Sequence changes in a minibinder against a PIN family protein

The target is a putative toxin of the PIN family, from a toxin-antitoxin system of Alphaproteobacteria. Its site comprises a helical surface of aromatic, aliphatic and acidic side chains, next to loops bearing two tryptophans and an arginine.

Target sequence: MLSLRKIRMKVVIDTNIFVGALQSYDGINRKILQCCFEGDIDPLMGDALYYEYESLLHRDYLFERSLFHAFEREDFLNDFLSLCQWVRVHYRWRPNLPDEGDNHIIELALAGGANKILTWNKKDFRGGDLTMRSLEILTPEDYLRKYSTGRV

Starting binder sequence: MTEEEKEKLEEFLKFLEEKEKEKGREFSYEEKYDAASDFPEAIGLKDPKLLRFFARLKKEFTELGNQ

A model of the two together, with the target as the first chain:
């Protein structure tokens, strides 16, 4: 009846990992999302990140070689969002200004108390103040090597 | 819009109207954005399709507030 409680990690998952999981049937991106569905990762979501997820999912050219139909991609997004903790992030009121790159992902991680951001583009998060906030930036490959050894 | 989205929108608009009546004025778009964050939390909304709907509604308030 009682089982050992798994350590659950609050993580922000960059959009390219989610898109990659829908472009390929097998691979590291899929393994990351499987960790979410299995309860090892508690993914965070916020309005700005969601807008990116939705925007990219509707770019059909990204999925031309995928066996997922648009309906199935929408179902997968809904399944993933049902796992997410939705975090209220206080944004500056300036949607017509140029994007500040990945600041919304950092803001989400800080607001939600996440310790990790998973991304293929670690260079987009290089700044001295991130390391001082104990916020770990990992690729999916880094994460799996460090935290999921022995899992299949 | 789905029927579920229409129903929740109507509930939200009533929520908003009550808050505006309490304040004695119409909310700014920033205040409407905040109300659209408050309402799903207040009713314990967990359905991802409806959470997506309110996220889109908040985006519309942001765009209107910047015109």
């Amino acid at each position: 009846m009682l089982s050992l409680r798994k350590i659950r990690m609050k993580v922000v998952i960059d959009t390219n990992i989610f898109v990659g999981a829908l472009q390929s049937y097998d691979g590291i991106n899929r393994k990351i999302l499987q960790c979410c569905f299995e309860g090892d990762i508690d993914p965070l979501m916020g309005d700005a990140l969601y807008y990116e997820y939705e925007s990219l999912l509707h770019r059909d050219y990204l999925f031309e070689r995928s066996l997922f139909h648009a309906f199935e991609r929408e179902d997968f997004l809904n399944d993933f969002l049902s796992l997410c903790q939705w975090v209220r992030v206080h944004y500056r009121w300036r949607p017509n200004l140029p994007d500040e790159g990945d600041n919304h992902i950092i803001e989400l991680a800080l607001a939600g108390g996440a310790n990790k951001i998973l991304t293929w583009n670690k260079k987009d998060f290089r700044g001295g103040d991130l390391t001082m906030r104990s916020l770990e930036i990992l690729t999916p490959e880094d994460y799996l090597r460090k935290y999921s050894t022995g899992r299949v | 819009m789905t029927e579920e989205e229409k129903e929740k929108l109507e509930e939200f608009l009533k929520f908003l109207e009550e808050k505006e009546k309490e304040k004695g004025r119409e909310f700014s778009y920033e205040e409407k954005y905040d109300a659209a964050s408050d309402f799903p939390e207040a009713i314990g909304l967990k359905d991802p399709k409806l959470l997506r709907f309110f996220a889109r509604l908040k985006k519309e308030f942001t765009e209107l507030g910047n015109q």

The 67-residue binder meets the site with two helices. Its helix 2 faces target Asp47, Arg88 and Trp93, while its helix 3 runs from target Asn78 past Tyr50 and Tyr51 to Pro95. All structures and binding outcomes here are computed, and none has been measured.

The first design combines E30Y, Y33W and D34P, a large predicted downgrade to binding. In starting helix 2, Tyr33 hydrogen-bonds to target Asp47 and rests against Trp93, and binder Asp34 has a backbone hydrogen bond with target Arg88. The variant cannot be placed reliably. Proline may disturb the helix, but no single change can be blamed.

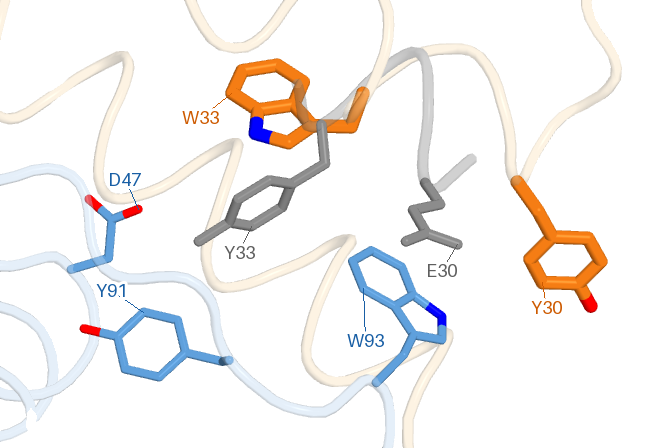
E30Y and Y33W overlaid on the earlier pose near target Asp47, Tyr91 and Trp93, with old side chains gray, new ones orange and target residues blue. Only one of the repeated predictions is pictured each time, with dashes for its possible hydrogen bonds; some don't hold up in repeat predictions, and the text doesn't count them.

With E30F, D34R and K59Y, predicted affinity worsens sharply. Binder Lys59 originally lies against target Tyr51, and no dependable arrangement emerges for the variant. Arginine at binder position 34 could repel target Arg88, although the two new aromatic rings may also matter.

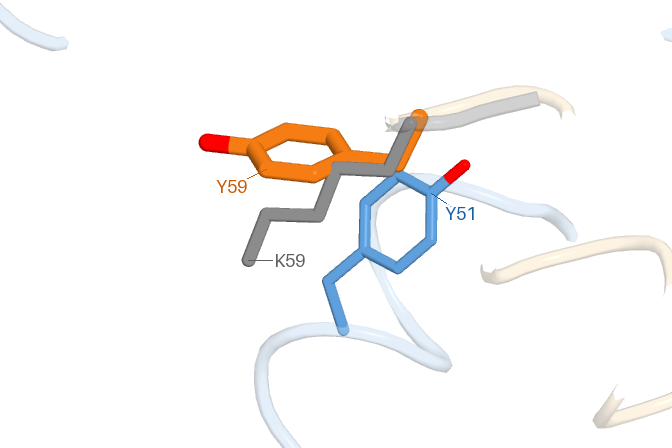
K59Y overlaid on the earlier pose beside target Tyr51.

Relative to the running best, still the starting design, R52P and F61Y give a poorer predicted binder. Binder Arg52 forms salt bridges with target Glu54 and Glu74 and hydrogen bonds with Tyr50 and Asn78, whereas binder Phe61 has no consistent partner. The new geometry is uncertain, but proline cannot supply those bonds and may kink helix 3.

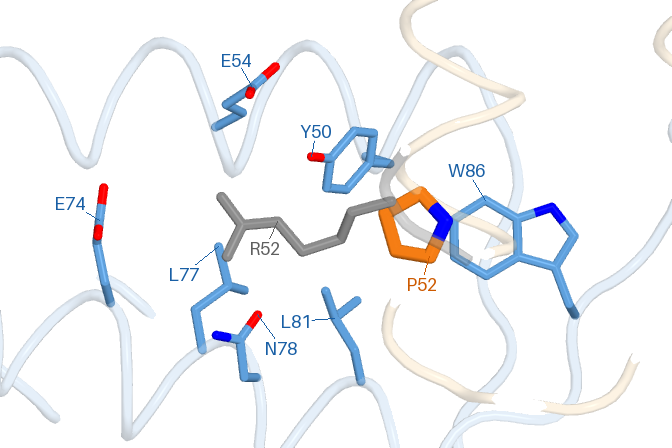
R52P among target Tyr50, Glu54, Glu74 and Asn78.

The computed outcome of K59I and N66E for engagement of the target is a large loss. The original helix 3 residues contact target Tyr51 and Pro95, respectively. Together the changes make the binder more negative near an acidic surface, a possible cause that remains speculative without a trustworthy model of the complex.

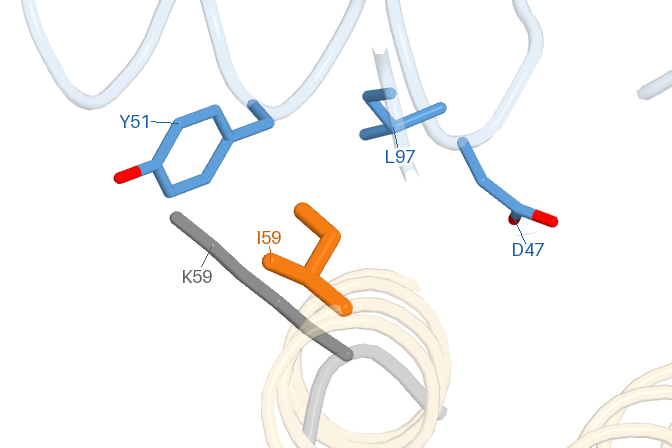
K59I near target Asp47, Tyr51 and Leu97.

For D34E and R52Q, the expected consequence for complex formation is a loss. The variant's placement is unresolved. Glutamate preserves the charge at binder position 34, while glutamine at 52 cannot form salt bridges with target Glu54 and Glu74, making the latter change the likelier cause.

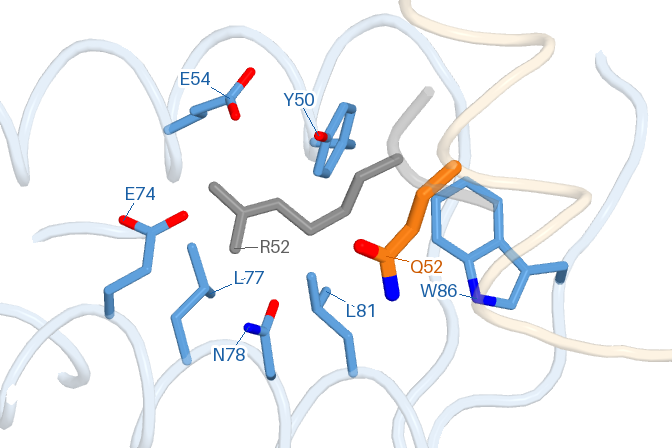
R52Q facing target Tyr50, Glu54 and Glu74.

D34L, D38R and E41L together amount to a severe downgrade in modelled binding. They remove three carboxylates from helix 2, including that of Asp38, which pairs with target Arg88. The new contacts cannot be assigned, but putting a positive charge opposite that arginine plausibly turns attraction into repulsion.

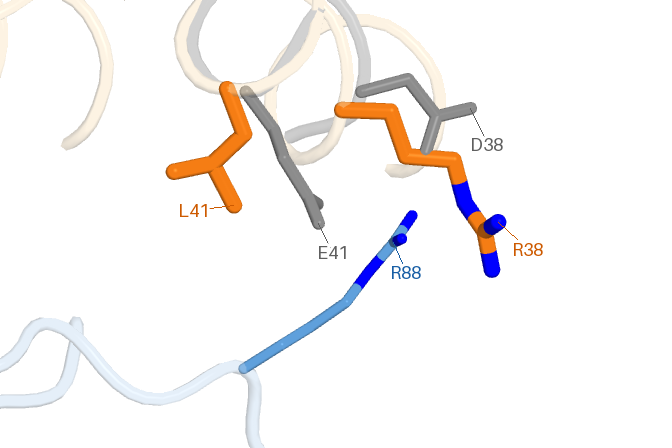
E41L and D38R overlaid on the earlier pose near target Arg88.

With E41H alone, predicted affinity is maintained. Binder Glu41 has no persistent contact, and histidine only grazes target Trp86 and Arg88. Binder Lys58 also settles against target Asp47. These additions apparently count for little, and the starting design remains the running best.

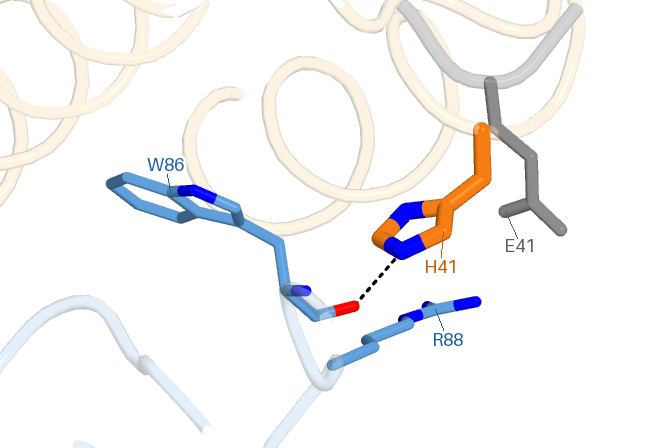
E41H beside target Trp86 and Arg88.

Against the running best, R52M, R56Y and G65Y yield a much poorer predicted binder. Both original arginines form salt bridges with target Glu54, while binder Gly65 makes no regular contact. No reliable pose is found, but stripping two positive charges from this part of helix 3 probably spoils its match to the acidic patch.

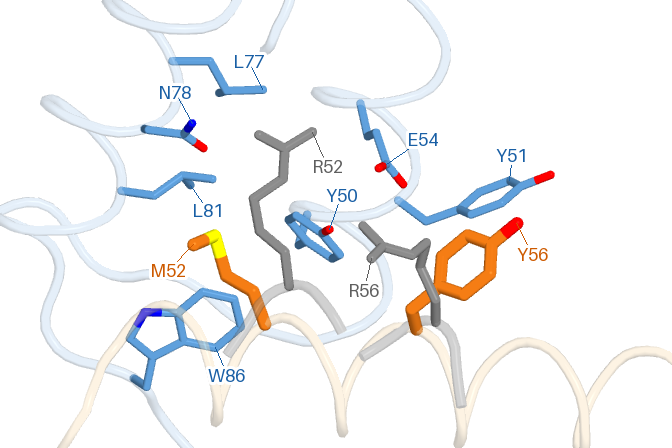
R52M and R56Y near target Tyr50, Tyr51, Glu54 and Asn78.

The modelled outcome of L51I and T62I for target engagement is an improvement, and this design becomes the running best. Both helix 3 positions keep their partners, 51 against target Trp86 and 62 against target Trp93. The gain presumably reflects a better fit, since isoleucine moves the branch point at 51 and replaces a polar side chain at 62.

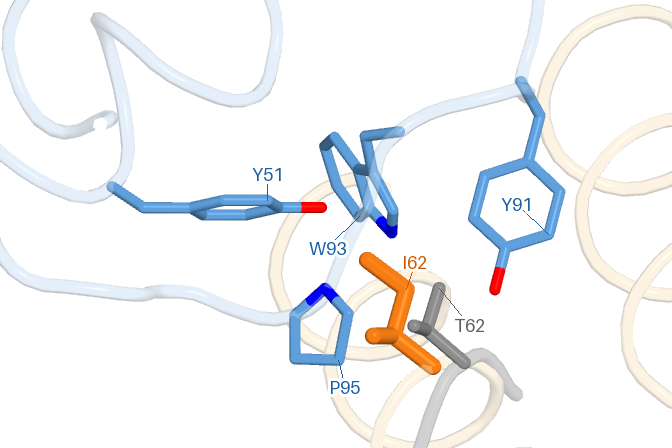
T62I among target Tyr51, Tyr91, Trp93 and Pro95.

The reversion I51L makes essentially no difference to predicted complex formation. Either isomer lies against target Trp86. Because this design differs from the start only by T62I, that change likely accounts for the preceding gain, perhaps by offering target Trp93 a more hydrophobic surface. The running best keeps Ile51 and Ile62.

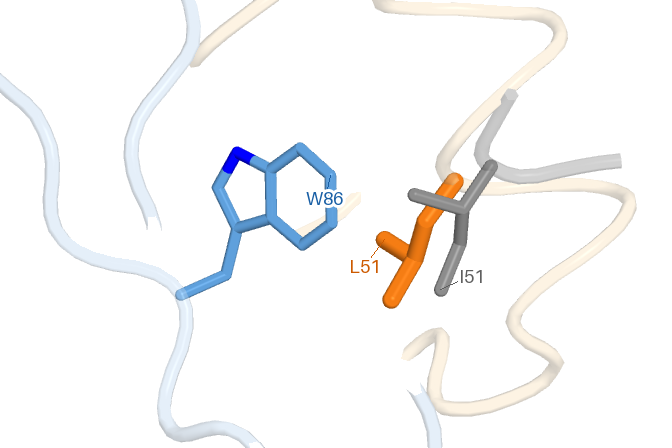
I51L beside target Trp86.

D34N on its own is a predicted downgrade to binding. In the running best, Asp34 forms a salt bridge with target Arg88, which the neutral asparagine merely brushes. Binder Glu41 picks up a salt bridge to that arginine, but binder Ser37 loses contact with it, and binder Arg52 loses its hydrogen bond to target Tyr50. The compensation appears incomplete.

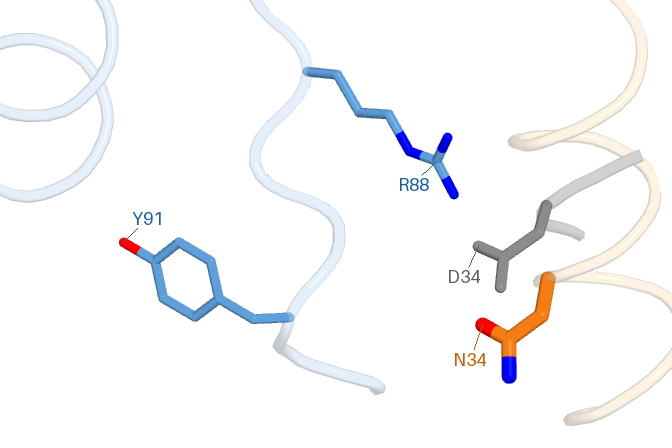
D34N near target Arg88 and Tyr91.

With E30I, R52K and R56A, computed affinity worsens. Binder Lys52 still reaches target Tyr50 and Asn78 but lacks arginine's salt bridges to Glu54 and Glu74, and binder Ala56 cannot pair with target Glu54. The binder shifts, and its Ile30 meets target Arg94. Positive charge alone may not substitute for arginine's reach at 52, though the accompanying changes cloud that inference.

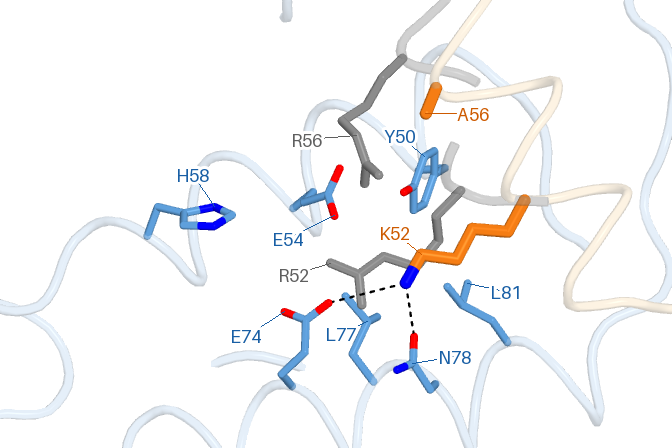
R52K and R56A facing target Tyr50, Glu54, Glu74 and Asn78.

Relative to the running best, D34N, S37D and A55M make a far better predicted binder, and all three are carried forward. Binder Ala55 contacts target Tyr50 and Tyr51; methionine spreads across both and reaches Asp47 and Trp86, plausibly filling an aromatic hollow. On helix 2, Asn34 leaves the interface, while Asp37 turns serine's simple contact with target Arg88 into a salt bridge, and binder Glu41 adds another. This relocated charge may explain why D34N is now tolerated. The gain comes despite binder Asp37 sitting near target Asp47 and binder Arg56 losing target Glu54, and cannot be assigned to one change.

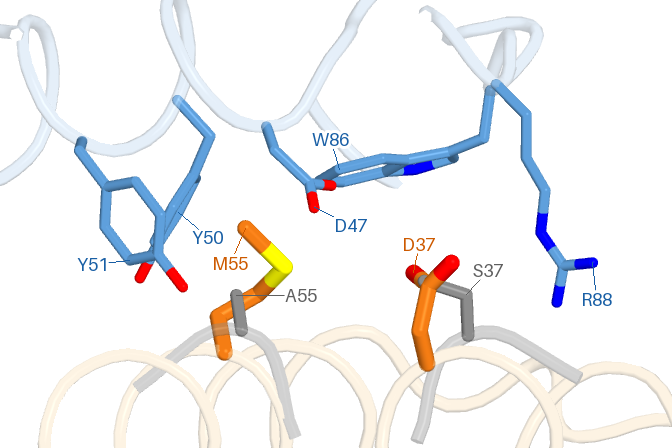
A55M and S37D with target Asp47, Tyr50, Tyr51, Trp86 and Arg88.

The predicted outcome of Y33L, E41D and K59E for target engagement is a heavy loss. Leucine at 33 gives up the hydrogen bond to target Asp47 and the packing with Tyr91 and Trp93, only skimming His90. Binder Asp41 and Glu59 keep their respective target partners, Arg88 and Tyr51. The missing tyrosine is thus the leading suspect, although charge reversal at 59 may contribute.

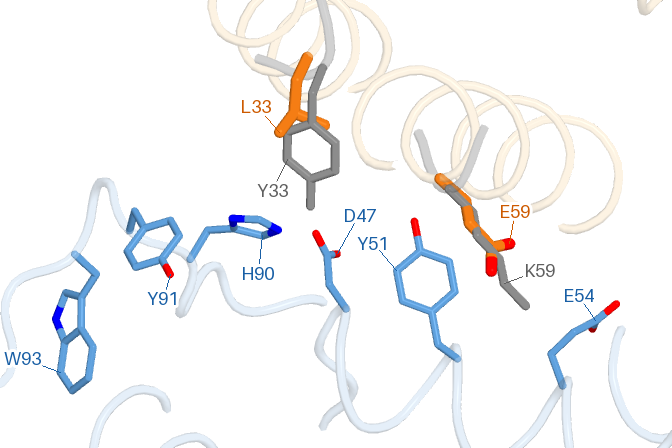
Y33L and K59E near target Asp47, Tyr51, His90, Tyr91 and Trp93.

For P40H, the computed consequence for complex formation is a gain, and the change joins the running best. Neither residue consistently touches the target, so direct contacts do not explain the result. Removing proline may relax helix 2. Elsewhere, binder Lys59 regains a backbone hydrogen bond with target Tyr51, and binder Asp37 trades one with target Arg88 for packing.

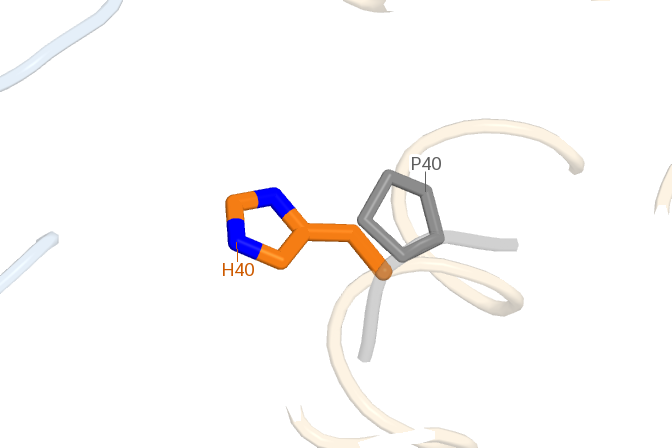
P40H in the binder, with no target residue close enough to be drawn.

P48T and N66Y together are a downgrade in expected binding. Early in helix 3, Pro48 sits against target Asn78 and Ser82, whereas threonine meets Asn78 and Leu81. At the other end, Tyr66 exchanges asparagine's faint contacts with target Trp93 and Pro95 for packing against Arg94. Binder Arg52 regains target Glu54 but loses Leu77. These mixed exchanges offer no clear cause, and neither change is kept.

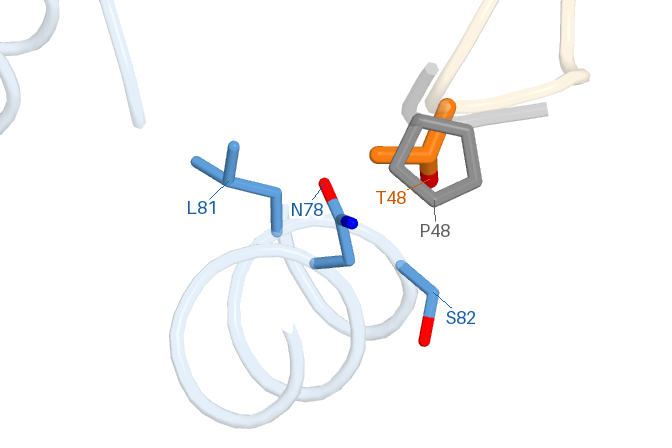
P48T beside target Asn78, Leu81 and Ser82.

The best design overall carries D34N, S37D, P40H, L51I, A55M and T62I. It is predicted to bind far better than the start, with a confidently modelled interface.

Final binder sequence: MTEEEKEKLEEFLKFLEEKEKEKGREFSYEEKYNAADDFHEAIGLKDPKLIRFFMRLKKEFIELGNQ

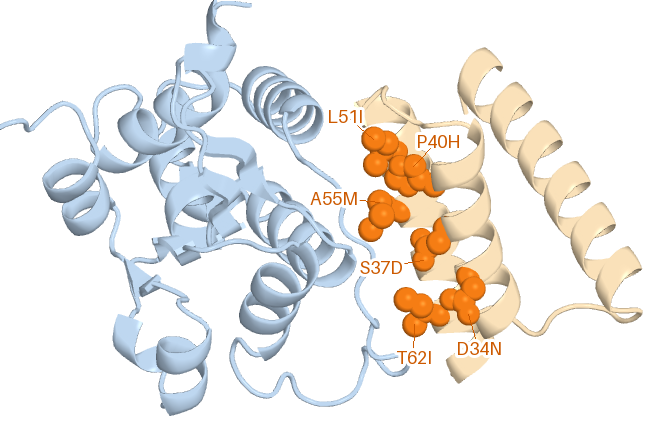
The final complex, with the target pale blue, the binder pale orange and side chains that differ from the start as orange spheres.

Along binder helix 3, the predictions favor hydrophobic side chains facing the target's rings: leucine or isoleucine at 51 for Trp86, methionine at 55 for Tyr50, Tyr51 and Trp86, and isoleucine at 62 for Trp93. They also favor keeping binder Arg52 for target Tyr50, Glu74 and Asn78, and binder Lys59 for target Tyr51, while binder Pro48 and Lys58 complete this face. On helix 2, they favor Tyr33 linking target Asp47 and Trp93, carboxylates at 37, 38 and 41 around target Arg88, and histidine over proline at 40.

The predictions disfavor replacing binder Tyr33, Arg52 or Lys59, introducing proline into the interface helices, and removing or reversing the charges paired with target Arg88 without adding an acid nearby. Most of these preferences come from combined changes, so they are firmer as a pattern than at any single position.